Mutating a helical minibinder against a Bacillales cytoplasmic protein

The starting design was a 64-residue minibinder that laid its first two helices against a largely helical surface of a cytoplasmic protein from Bacillales, possibly a single domain of it. All structures and binding outcomes here were computed predictions, not measurements.

Target sequence: MEYNQQVKNRLRRIEGQLKGVLSMMEQGKDCRDVVTQLSAARSAIDRTMGVIVSSNLEQCVRESLQHGEPTEGLVQEAVQLLVKSR

Starting binder: SESEAEDENREPIESALRAARLVAESKGISSKEKKASLRSLKELLRLLGSESAAEEVEEMIEEQ

Along the binder's first helix, Glu8 and Arg18 formed salt bridges with target Arg47 and Glu58, while Pro12 rested against target Gly50 and Val51. Binder Ser15, Ala19 and Leu22 met target Ser54, Val61 and Arg62, and the loop residues Ser26 and Ile29 both touched target Leu65. On the second helix, Ser37 hydrogen-bonded to target Thr71 and Glu72, and Leu41, Glu43 and Leu47 lay along target Val75, Val79 and Val83. All mutations were made in the binder.

Step 1. Glu8 to Gln with Leu22 to Trp ranked worse than the starting design. The original residues had supplied the salt bridge to target Arg47 and a contact with target Arg62. The mutant could not be placed reliably, so neither mutation could be singled out.

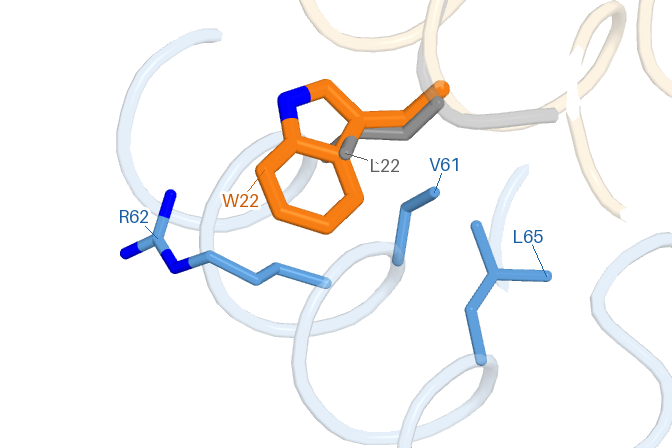
Leu22 to Trp, with the old side chain gray, the new one orange, and target Val61, Arg62 and Leu65 blue. Dashes in these pictures mark polar contacts in a single prediction; only those that persist from model to model count as bonds in the text.

Step 2. Ile29 to Gln improved the modelled interface and became the running best. Glutamine kept the contact with target Leu65, although binder Pro12 lost target Gly50 and binder Ser40 lost a hydrogen bond to target Gln76. A polar tip may suit this loop, but the contacts did not explain the gain.

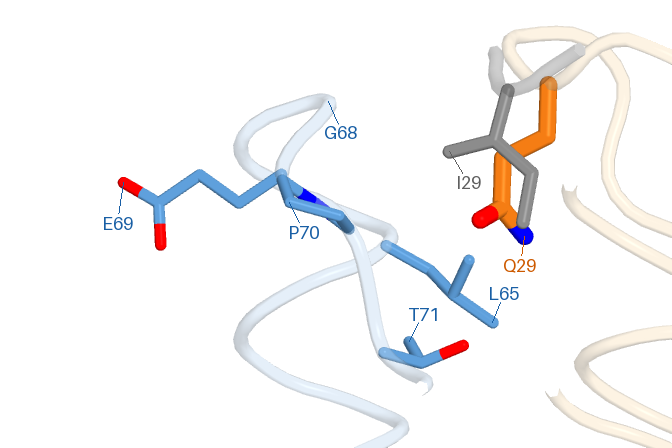
Ile29 to Gln beside target Leu65, Glu69, Pro70 and Thr71.

Step 3. Ser15 to Thr with Gln29 to Trp gave a far poorer predicted binder. Serine had lain against target Ser54 and glutamine against target Leu65, and no trustworthy arrangement emerged without them. Added bulk at either site may have been responsible.

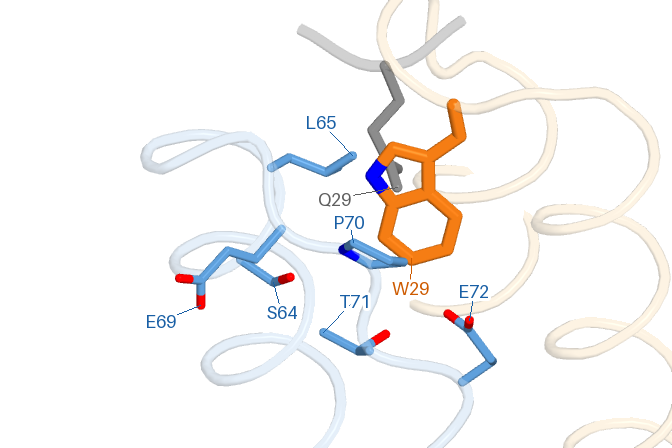
Gln29 to Trp near target Leu65, Glu69 and Thr71.

Step 4. Pro12 to Ile with Glu43 to Arg underperformed in silico. Position 12 exchanged target Val51 for Ser54 and Leu82, and Arg43 let go of target Val79. Binder Leu44 picked up target Val79 and Leu82, apparently without making up the difference.

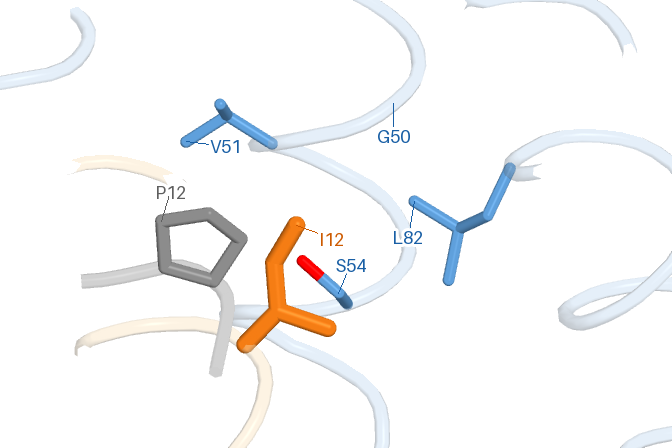
Pro12 to Ile with target Gly50, Val51, Ser54 and Leu82.

Step 5. Glu8 to Asp with Gln29 to Ile scored below the running best. The shorter aspartate still touched target Arg47 but lost the salt bridge, along with the contacts Glu8 by then made with target Arg10. Isoleucine stayed on target Leu65, yet it undid step 2, so both mutations could have contributed.

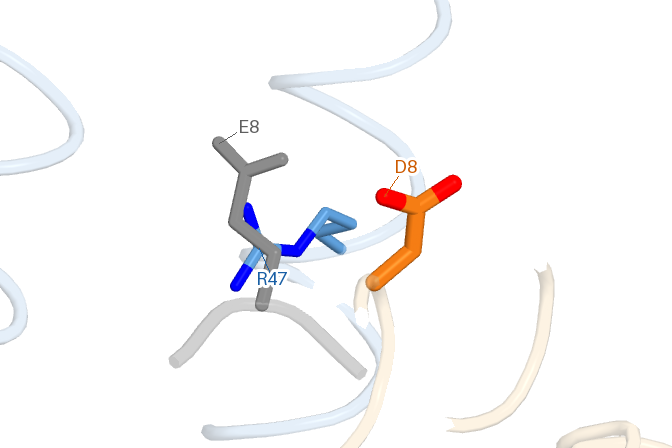
Glu8 to Asp beside target Arg47, with the old binder laid onto the new pose.

Step 6. With Leu41 to Val, the modelled interface deteriorated. Leucine had sat against target Val75, whereas valine only grazed it and target Leu57. The shorter side chain probably lacked the reach for this hydrophobic patch.

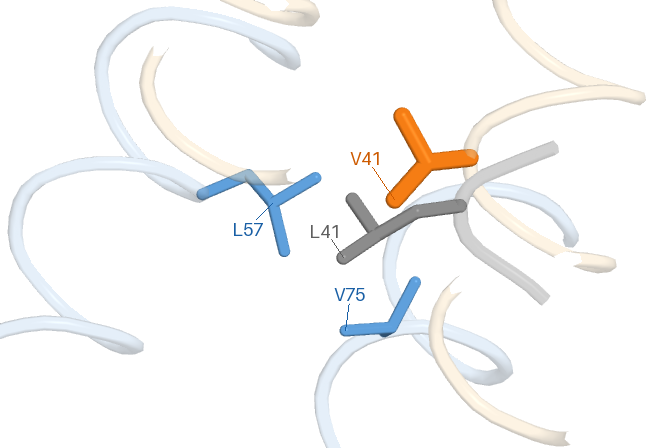
Leu41 to Val facing target Leu57 and Val75.

Step 7. Pro12 to Glu ranked worse. Glutamate retained target Val51 and added target Ser54, so lost contacts were not the explanation. A longer, charged side chain may fit poorly where the compact proline ring approached the target helix.

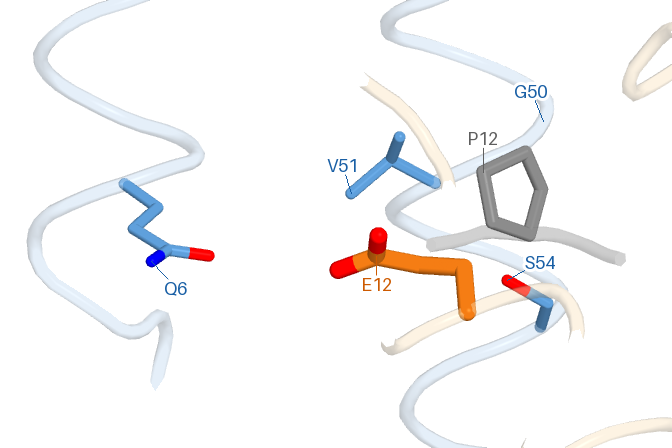
Pro12 to Glu near target Gly50, Val51 and Ser54.

Step 8. Glu8 to Arg with Glu43 to Ile outperformed the running best in silico, and both were carried forward. Ile43 put a hydrophobic side chain on target Val79 in place of a charged one, while binder Pro12 regained target Gly50 and binder Leu44 reached target Leu82. Arg8 still touched target Arg47, but traded the salt bridge for a close like charge and lost target Arg10. Chemistry would point to the isoleucine, though neither mutation was tested alone.

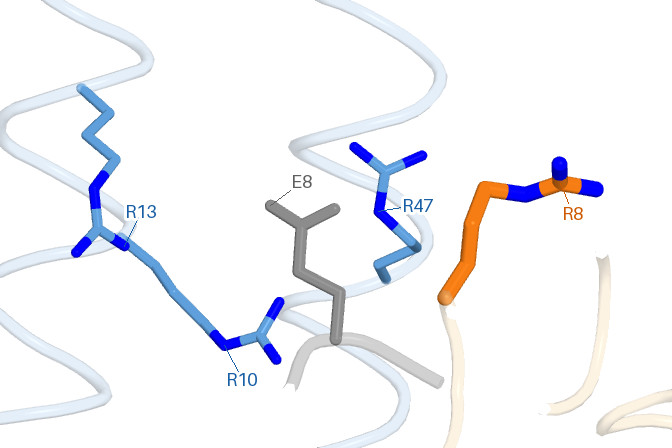
Glu8 to Arg among target Arg10, Arg13 and Arg47.

Step 9. Arg8 to Met with Leu41 to Ser produced a poorer predicted binder. Neither new residue held a lasting contact, where their predecessors had met target Arg47 and Val75. Losing hydrophobic reach at position 41 would fit step 6, but the paired mutation left the cause open.

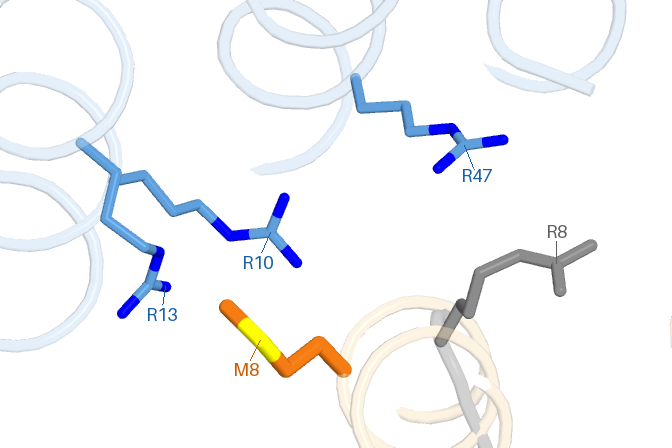
Arg8 to Met with target Arg10, Arg13 and Arg47.

Step 10. Ala19 to Tyr with Ser37 to Arg scored far below the running best. Alanine had been tucked against target Val61, and serine had hydrogen-bonded to target Thr71 and the Glu72 backbone. The binder's placement became uncertain, perhaps because one or both sites lacked room for a large residue.

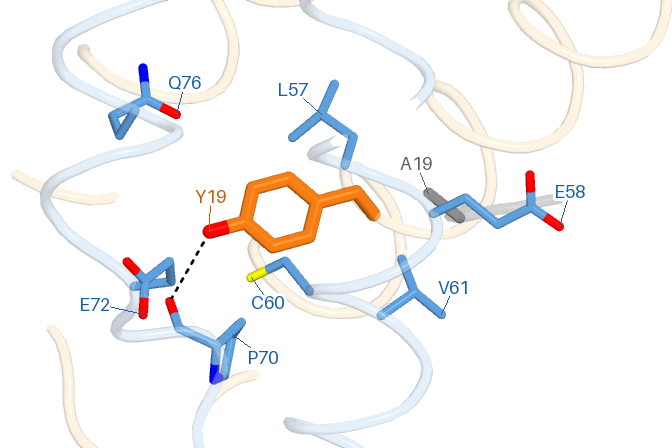
Ala19 to Tyr near target Leu57, Glu58 and Val61.

Step 11. Ser26 to Met made the modelled interface deteriorate sharply. This loop serine had touched target Leu65, and the mutant had no dependable docking geometry to inspect. A small polar residue may have been needed for the loop's shape or fit.

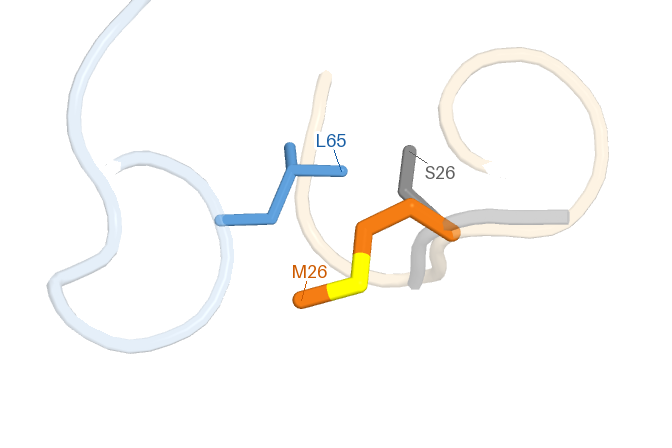
Ser26 to Met beside target Leu65.

Step 12. Leu41 to Phe scored above the running best and was kept. The ring spanned target Leu57 as well as Val75, plausibly filling the patch that valine and serine had fallen short of. Binder Ser15 and Gln29 also gained hydrogen bonds to the target backbone, at Ser54 and Glu69 respectively, while binder Leu44 lost target Leu82.

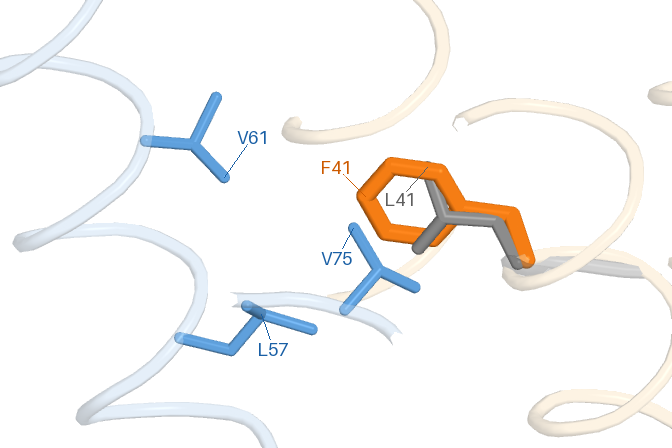
Leu41 to Phe facing target Leu57, Val61 and Val75.

Step 13. Pro12 to Leu ranked far worse. Leucine kept target Val51 but left Gly50 for Ser54 and Ser55. Binder Arg8 came away from target Arg47, and binder Ser15 lost its new hydrogen bond, suggesting that the larger residue displaced this stretch of the first helix.

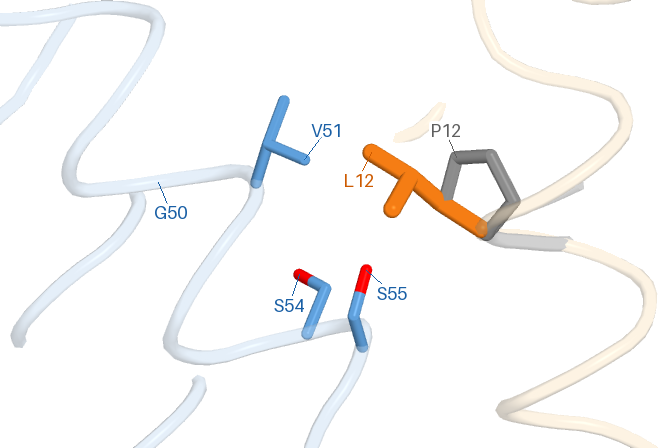
Pro12 to Leu with target Gly50, Val51, Ser54 and Ser55.

Step 14. Binder Glu58 to Gln left the ranking about the same and was not adopted. This position lay on the third helix, where neither residue engaged the target consistently. Binder Gln29 slipped off target Leu65 at no evident cost.

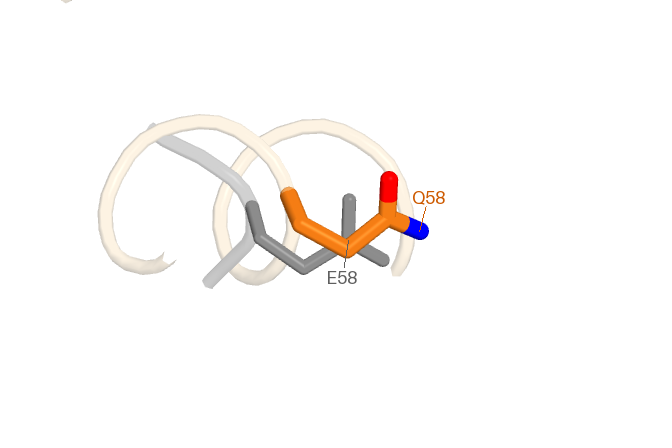
Binder Glu58 to Gln, with no target residue close enough to be drawn.

Step 15. Leu47 to Phe underperformed in silico. Leucine had covered target Val79 and Val83, with a backbone hydrogen bond to target Arg86. Phenylalanine lay against target Leu82, Val83 and Arg86 instead, and giving up Val79 and that bond probably hurt. Binder Gln29 also exchanged target Leu65 and Glu69 for a hydrogen bond to Thr71.

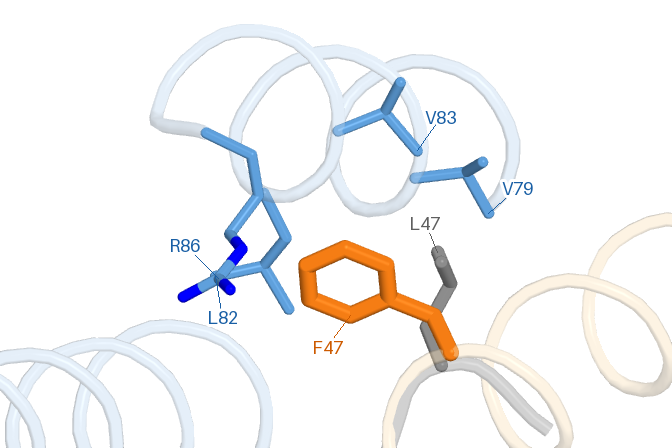
Leu47 to Phe near target Val79, Leu82, Val83 and Arg86.

Step 16. Ser40 to Gly yielded a better predicted binder, which became the running best. Serine had pressed against target Val75, while glycine only brushed Val75 and Val79. Removing the side chain may have eased the approach of the helices, although the contacts alone did not account for the gain.

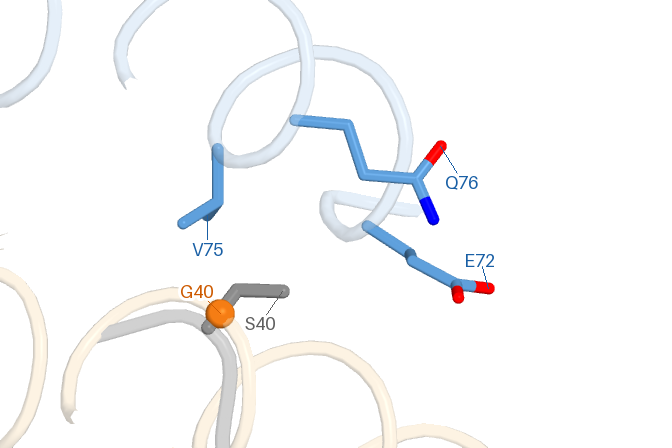
Ser40 to Gly opposite target Glu72, Val75 and Gln76.

Step 17. After Ser37 to His, the design scored far below the running best. Serine had hydrogen-bonded to the target loop at Thr71 and Glu72, and with histidine the complex could not be modelled with confidence. As with arginine in step 10, crowding was a plausible cause.

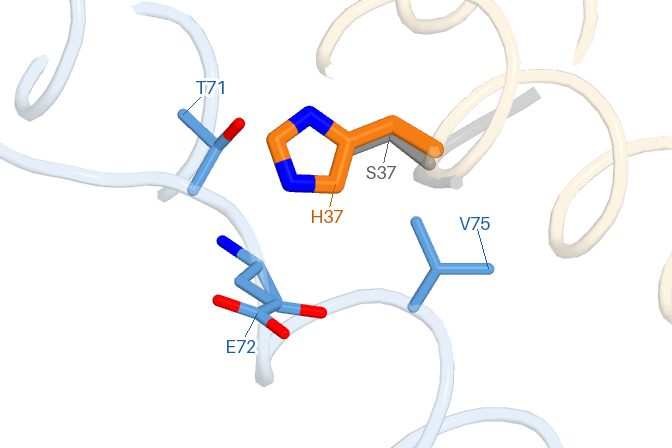
Ser37 to His beside target Thr71, Glu72 and Val75.

Step 18. Pro12 to Ile, this time alone, ranked far worse. Isoleucine touched target Val51 and Ser54 but lost proline's contact with Gly50 and its backbone hydrogen bond to Ser54. Binder Arg8 again left target Arg47, and binder Glu11 lost a salt bridge to target Arg10, consistent with the displacement inferred for leucine.

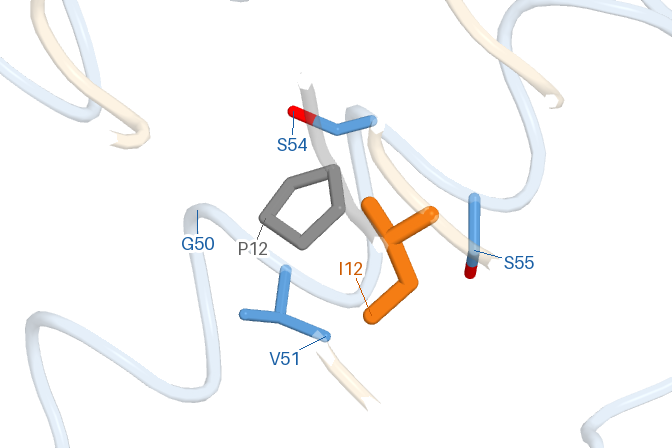
Pro12 to Ile with target Gly50, Val51, Ser54 and Ser55.

Step 19. Arg8 to Leu with Ser37 to Ala scored about level with the running best, which stayed in place. Leucine touched target Arg47 without the like charge, and alanine rested on target Thr71 and Glu72 without the hydrogen bonds. Either the effects cancelled, or small size mattered more than hydrogen bonding at position 37.

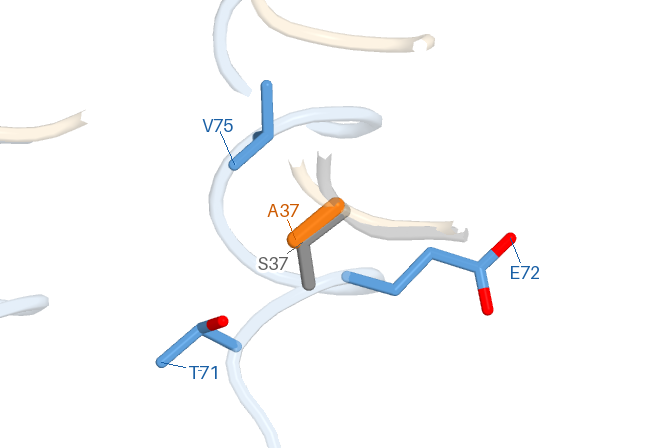
Ser37 to Ala near target Thr71, Glu72 and Val75.

The best design overall came from step 16 and carried Glu8 to Arg, Ile29 to Gln, Ser40 to Gly, Leu41 to Phe and Glu43 to Ile. It ranked far better than the start, and its interface was predicted with confidence.

Final binder: SESEAEDRNREPIESALRAARLVAESKGQSSKEKKASLRGFKILLRLLGSESAAEEVEEMIEEQ

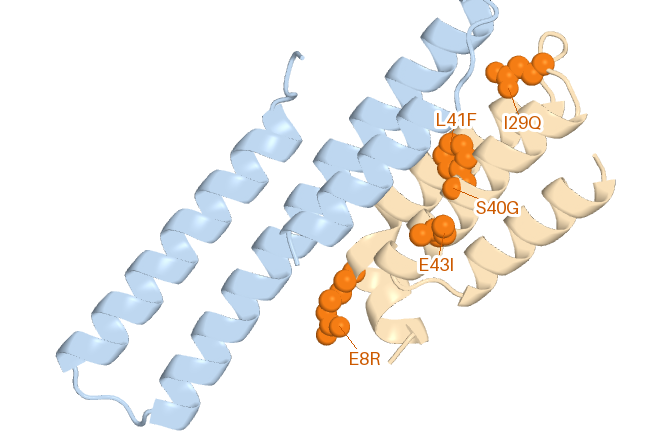
The whole final complex, with the target pale blue, the binder pale orange and the side chains that differ from the start as orange spheres.

Against this target, the predictions favored a hydrophobic face on the binder's second helix: Phe41 across target Leu57 and Val75, Ile43 and Leu44 on target Val79, and Leu47 on target Val79 and Val83. Shortening the side chain at 41 fared worse, as did an aromatic ring at 47. Nearby positions did best when small, with glycine at 40 and serine, or possibly alanine, at 37.

On the first helix, the predictions preferred Pro12 against target Gly50 and Val51 to every replacement tried. Polar contacts flanked it, from binder Glu11 to target Arg10 and from binder Ser15 and Arg18 to target Glu58, while a salt bridge at binder position 8 was dispensable. In the loop they favored Ser26 beside target Leu65 and Gln29 within hydrogen-bonding reach of the target Glu69 backbone. What they penalized most clearly was added bulk at binder positions 12, 26 and 37.